Researcher: A tryptophan on one strand stands out at this site on the target, a DUF3331 domain-containing protein from Paraburkholderia.

The target reads: MAARAVFNGRVPTIRSIEWQTDTTVLVSWSDATRGSYLDQTWRAGYARVSGVCALSGMSVKRGDVVFRPFHRGTAPPSNALDMILASVLTRYAAGQLVLA

The starting nanobody, numbered sequentially along its chain, reads: QVQLVESGGGLVQAGDSLRLSCAASGRTSGLIEMGWFRQAPGKERERVASIFPALDAPDYADSVKGRFTISRDNAKRTLYLQMNTLKPEDTAVYYCAAVDTSNNTYWGQGTQVTVSS

Here is the predicted structure of the unmutated complex.
Amino acid sequence: MAARAVFNGRVPTIRSIEWQTDTTVLVSWSDATRGSYLDQTWRAGYARVSGVCALSGMSVKRGDVVFRPFHRGTAPPSNALDMILASVLTRYAAGQLVLA
Amino acid sequence: QVQLVESGGGLVQAGDSLRLSCAASGRTSGLIEMGWFRQAPGKERERVASIFPALDAPDYADSVKGRFTISRDNAKRTLYLQMNTLKPEDTAVYYCAAVDTSNNTYWGQGTQVTVSS
Repeated sequence: MAARAVFNGRVPTIRSIEWQTDTTVLVSWSDATRGSYLDQTWRAGYARVSGVCALSGMSVKRGDVVFRPFHRGTAPPSNALDMILASVLTRYAAGQLVLA
Repeated sequence: QVQLVESGGGLVQAGDSLRLSCAASGRTSGLIEMGWFRQAPGKERERVASIFPALDAPDYADSVKGRFTISRDNAKRTLYLQMNTLKPEDTAVYYCAAVDTSNNTYWGQGTQVTVSS
């Protein structure tokens, strides 16, 4: 089951998100200039800098709970600095925790 | 697959404290976010506090910041809401909620909190 929340102005295009565990998700995305990934692993943590949520476009503040691309070795992915707010994943997909 | 049972509600006076509990049972290892919501008569249900259990990362509605604290026990099977400096406007039915890794949302039955002047 993938989170389907899409917010205008998002770059890259998030194609799907699937929870693996309570701290990892698989994200499929594409971008005209950065390429694409199928089922890239993103891990939960805290935002180390401010930024913009790749899924919702909402502001990210330092210390917010986010998911970020995970990588091993010395070659980070083209989207290594991307973040998705954890609250967006649970609230946009679930809807009920935010809106009810 | 997950059952949530609230307890700890009651009638108290303004300024009092109250601690709500939410016992979680079933397949609780897959819960990614838990929280407390409340609904006052004639109003829409609103989020009070939530937490990402694996990161112990709480978040609060502005109306309760500094007065309420969300927490979990060491076994991570009971969610708490410590409500201090209660006001009449905190009167509501309080619901425990959780979201799992399949994006299923689970709700408890609710527990009444009534704060009198």

Modeller: All structures and binding outcomes here are computed, not measured. Each design is compared with the parent, the best one so far.

Researcher: The binder's S50, in CDR2, has no clear contacts, since the starting design has no reliable pose. Would S50R be preferred over the parent for engaging the target?

Modeller: No, the parent is predicted to bind better. The pose stays uncertain with this long, positive side chain.

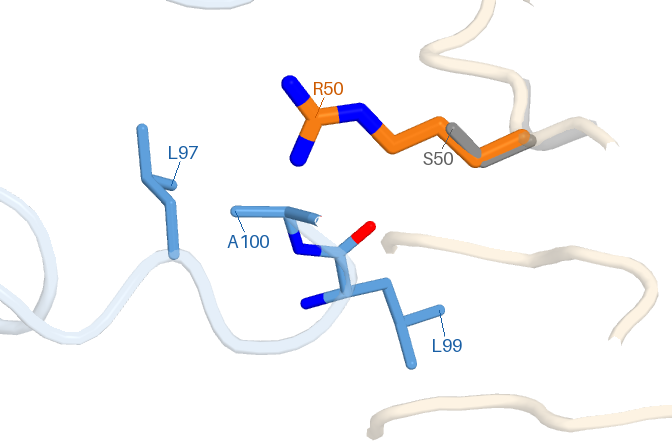
S50R overlaid near target L97, L99 and A100, with the old side chain gray, the new one orange and target residues blue. Here and below, any dashes link polar atoms that lie close in one sampled model; a bond that most other predictions lack is treated as absent in the text.

Researcher: Say whether S50W, at the same serine, raises binding.

Modeller: It doesn't; it lowers predicted binding. A large aromatic ring leaves the pose unresolved too.

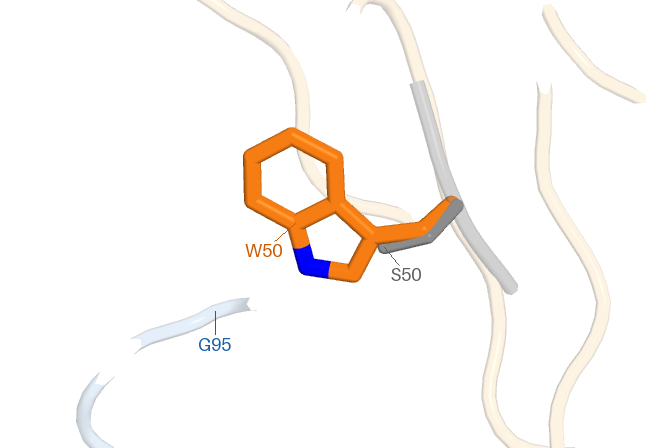
S50W overlaid near target G95.

Researcher: The binder's T101, in CDR3, also lacks a defined partner. Would T101Q bind less well than the parent?

Modeller: Yes, less well in the prediction. Glutamine reaches further to offer hydrogen bonds, but no dependable pose emerges.

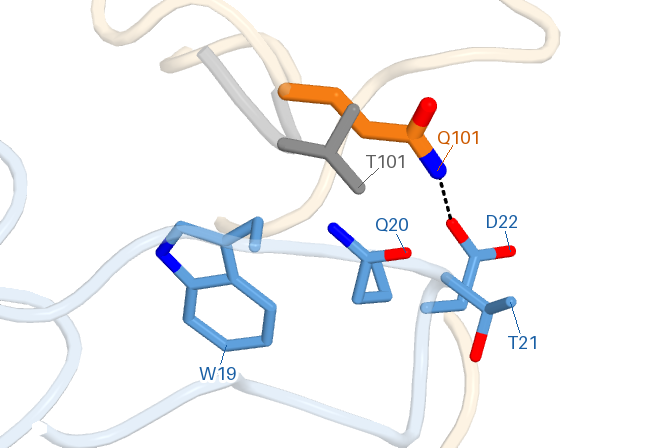
T101Q near target W19, Q20, T21 and D22.

Researcher: Back at the binder's serine, tell me whether S50E leaves binding better or worse.

Modeller: Worse, as modelled, and still without a settled pose. Positive, aromatic and negative replacements all trail serine, and there are no trustworthy contacts to explain why.

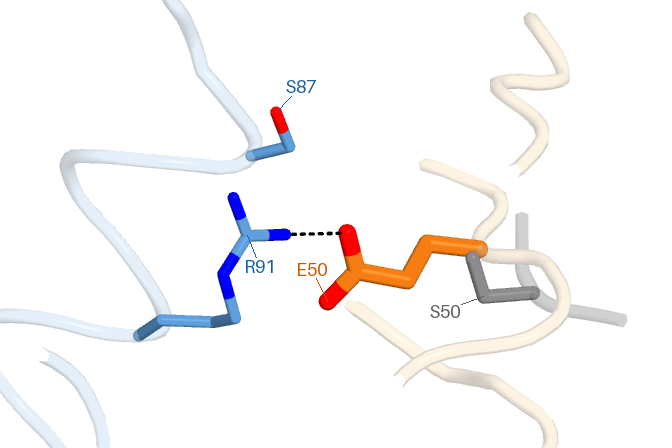
S50E near target S87 and R91.

Researcher: What's the verdict on T101I, at that same CDR3 threonine?

Modeller: Unfavourable, with weaker predicted binding. Isoleucine keeps the branching and drops the hydroxyl, but the placement remains uncertain. The starting design stays the parent.

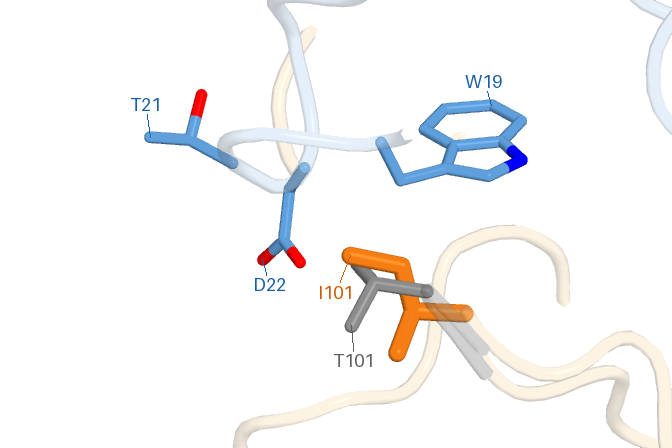
T101I near target W19, T21 and D22.

Researcher: Neither L55 in CDR2 nor N103 in CDR3 has established contacts. Would L55F with N103L hurt how this binder sticks?

Modeller: No, they should help, actually, and a credible pose appears. The binder's F55 rests against target T23, A44, G45, Y46 and V65, with a backbone hydrogen bond to Y46. Its L103 meets target W19 and A93. Both probably bury nonpolar surface, though their shares can't be separated. Both carry forward.

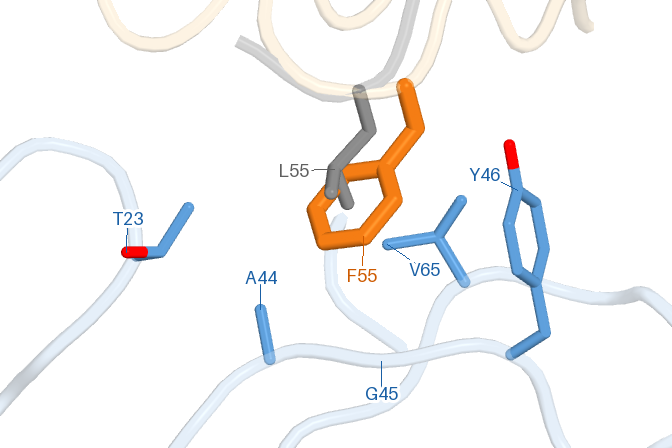
L55F beside target T23, A44, G45, Y46 and V65.

Researcher: With the binder's F55 on that patch, would F55Y be preferred over the parent?

Modeller: No, the parent is predicted to bind far better, and the pose becomes unreliable. Tyrosine adds only a hydroxyl, so the patch may lack room or a polar partner for it.

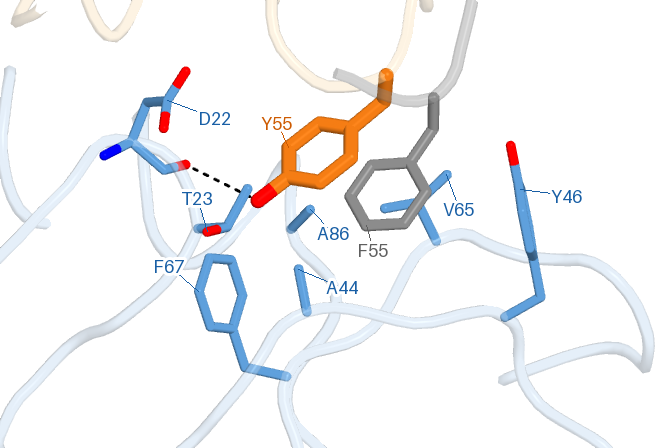
F55Y near target T23, A44, Y46, V65 and F67.

Researcher: The binder's F52, in CDR2, touches target A86 and S87, while L103 touches W19 and A93. Say whether F52Q with L103V raises binding.

Modeller: It doesn't; predicted binding falls sharply, and no clear pose survives. One edit trades a ring for a polar amide and the other shortens a greasy side chain, so either could undermine the packing.

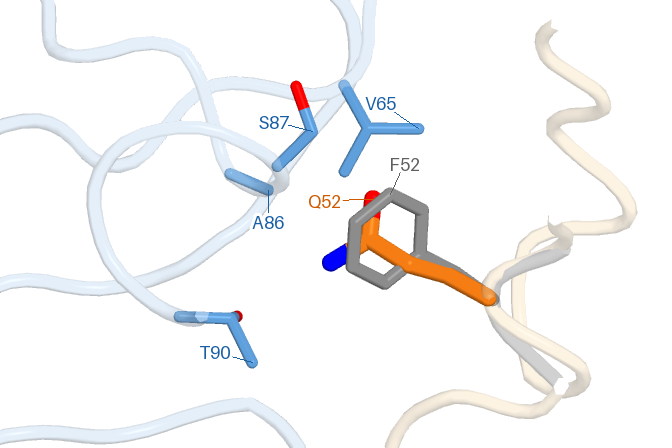
F52Q overlaid near target V65, A86, S87 and T90.

Researcher: The binder's E33, in CDR1, lies against target T90 and forms a salt bridge with R91. Would E33T bind less well?

Modeller: No, it is predicted to bind far better. T33 keeps T90 but gives up the salt bridge, and the pose shifts. The binder's I32 gains target A93, framework F37 gains A94, and F52 gains D22. Meanwhile F52 leaves S87, F55 leaves T23 and L103 leaves W19. A short, uncharged side chain plausibly lets the binder seat better on the helix, outweighing the lost charge pair. This becomes the parent.

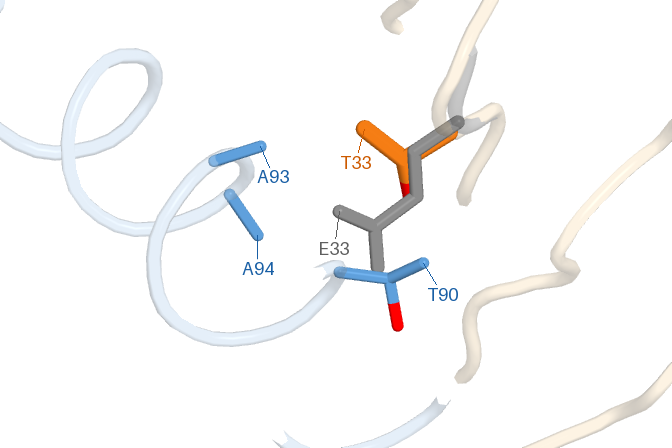
E33T overlaid beside target T90, A93 and A94.

Researcher: The binder's L31, in CDR1, only grazes target D22. Tell me whether L31Y makes binding better or worse.

Modeller: Neither; predicted binding looks about equal. Tyrosine merely brushes D22 too, and the binder's T101 loses target W19. Position 31 seems too peripheral for a ring to help, so leucine stays.

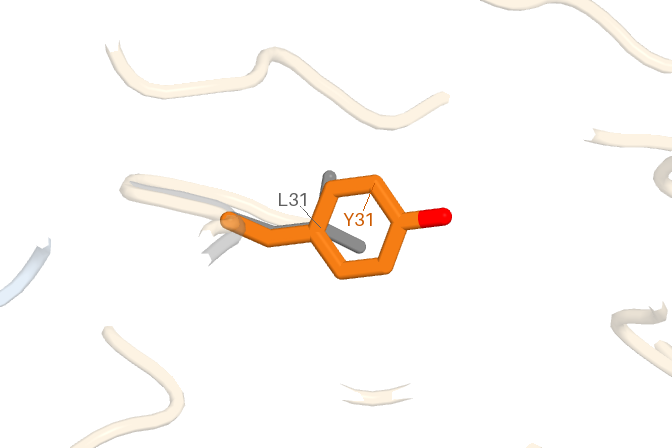
L31Y, with no target residue close enough to draw.

Researcher: The binder's I32 contacts target W19, D22 and A93, and F55 covers A44, G45, Y46 and V65. What's the verdict on I32V with F55V?

Modeller: Unfavourable, with much weaker predicted binding. V32 retains only W19, and V55 only V65. Valine is still hydrophobic but apparently too short to span these surfaces. How the loss divides between the edits is unknown.

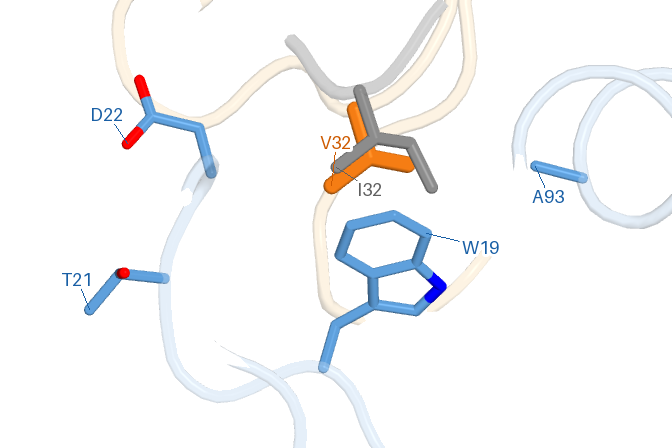
I32V beside target W19, T21, D22 and A93.

Researcher: The binder's A57, in CDR2, touches target V65, while Y106 in CDR3 has no lasting contact. Would A57G with Y106M hurt?

Modeller: Yes, they're predicted to hurt badly, leaving the pose in doubt. Glycine removes a methyl group and may loosen the loop, while Y106 could support the binder's own structure. Neither edit can be singled out.

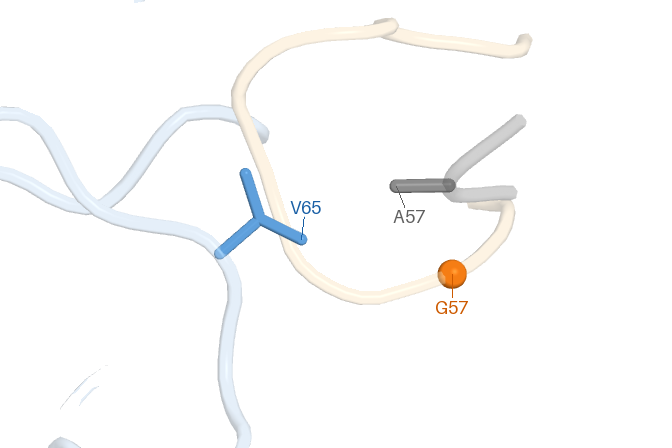
A57G overlaid near target V65.

Researcher: The binder's L31 skims target D22, and F52 now nestles among W19, D22, A44, V65, F67, A86 and T90. Would L31V with F52Q be preferred over the parent?

Modeller: No, the parent is expected to bind far better. V31 still skims D22, but Q52 keeps only A86 and T90, hydrogen bonding to the latter. The binder's F55 loses target G45 and Y46, and A57 loses V65, although A54 gains D22, F55 regains T23 and L103 regains W19. A hydrogen bond probably can't replace a ring in this mostly nonpolar hollow, though F52Q never appears alone.

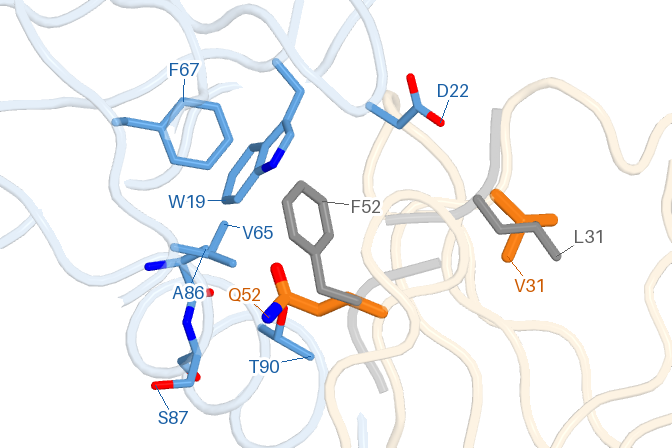
F52Q with L31V, near target W19, V65, F67, A86 and T90.

Researcher: The parent's F55 lies over target A44, G45, Y46 and V65. Say whether F55G raises binding.

Modeller: It doesn't; it greatly lowers predicted binding, and the pose is no longer dependable. Deleting the side chain presumably uncovers that patch and makes CDR2 floppier.

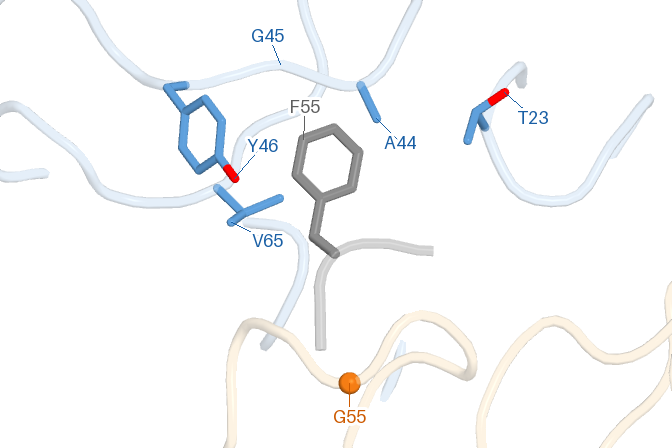
F55G overlaid near target T23, A44, G45, Y46 and V65.

Researcher: On that same patch, would F55W bind less well than the parent?

Modeller: Yes, far less well in the prediction. W55 keeps phenylalanine's partners and adds target T23. However, the binder's T33 and F52 both lose target T90, with T33 moving to A93. The larger ring may nudge its neighbours out of place, though the contacts alone don't explain so large a drop.

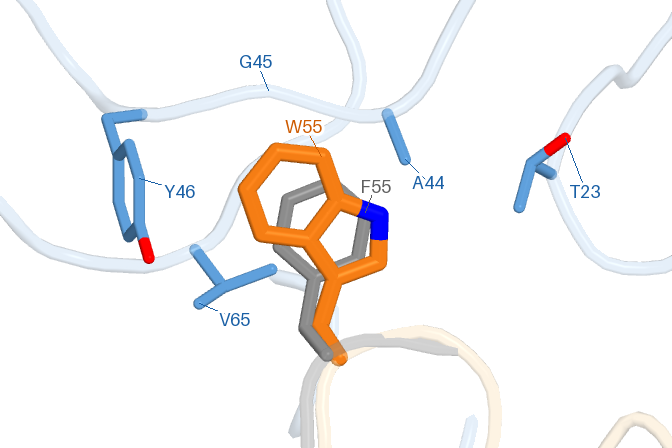
F55W beside target T23, A44, G45, Y46 and V65.

Researcher: The binder's A54, in CDR2, scarcely reaches target D22 and T23, and L103 touches A3. Tell me whether A54P with L103Y leaves binding better or worse.

Modeller: Better, as predicted. P54 presses against D22 and T23, while Y103 keeps A3 and adds W19 and Q96. The binder's T33 trades target T90 for A93, and F52 loses D22. Proline may stiffen CDR2 as tyrosine covers more surface, but the credit is joint. Both edits are kept.

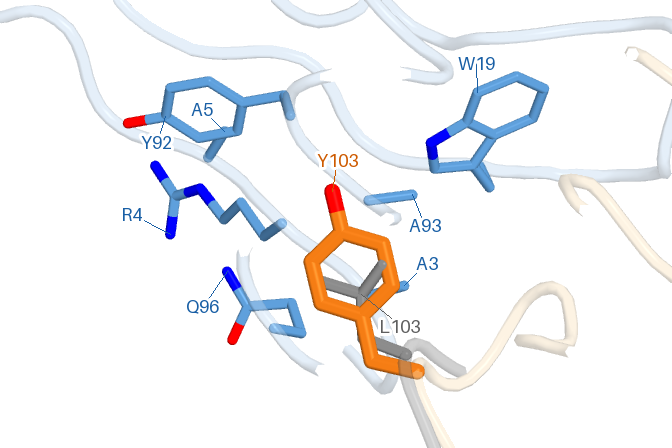
L103Y beside target A3, W19, Y92, A93 and Q96.

Researcher: Which design comes out best?

Modeller: That one, carrying E33T, A54P, L55F and N103Y. It is predicted to bind far better than the start, with a well-defined interface.

Its sequence is: QVQLVESGGGLVQAGDSLRLSCAASGRTSGLITMGWFRQAPGKERERVASIFPPFDAPDYADSVKGRFTISRDNAKRTLYLQMNTLKPEDTAVYYCAAVDTSYNTYWGQGTQVTVSS

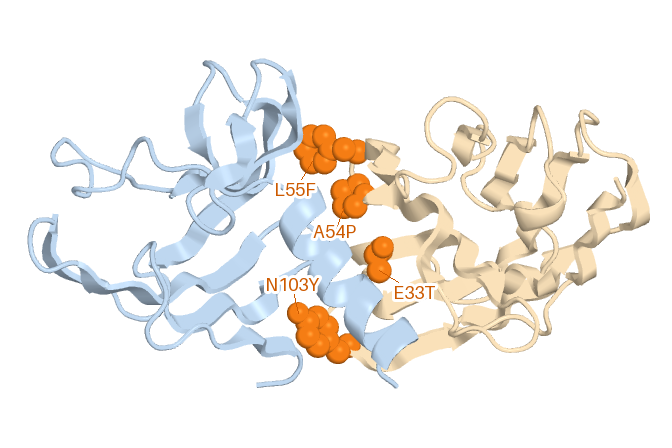
The final complex, target pale blue and binder pale orange, with side chains that differ from the start as orange spheres.

Researcher: So what does this target want from a binder?

Modeller: The predictions favour closely fitted, largely nonpolar packing. The binder's F55 covers target A44, G45, Y46 and V65, and F52 sits among W19, V65, F67, A86 and T90. The binder's I32, T101 and Y103 gather around target W19, with P54 against D22 and T23. A short, neutral T33 suits the helix near target A93.

The binder's F37, A97, V99, T105 and W107 surround target L97. Its G30 backbone hydrogen bonds to target D22, and its D59 pairs with target R91, which also has the binder's like-charged R47 nearby. No edit tests those binder positions.

The predictions disfavour glutamate at binder position 33, even with its salt bridge, and tyrosine, tryptophan or glycine at 55. On the weaker evidence of paired edits, they also argue against glutamine at 52 and against shrinking 32, 57 or 103. Above all, they favour side chains that match the target's shape, with phenylalanine at 55 the clearest case.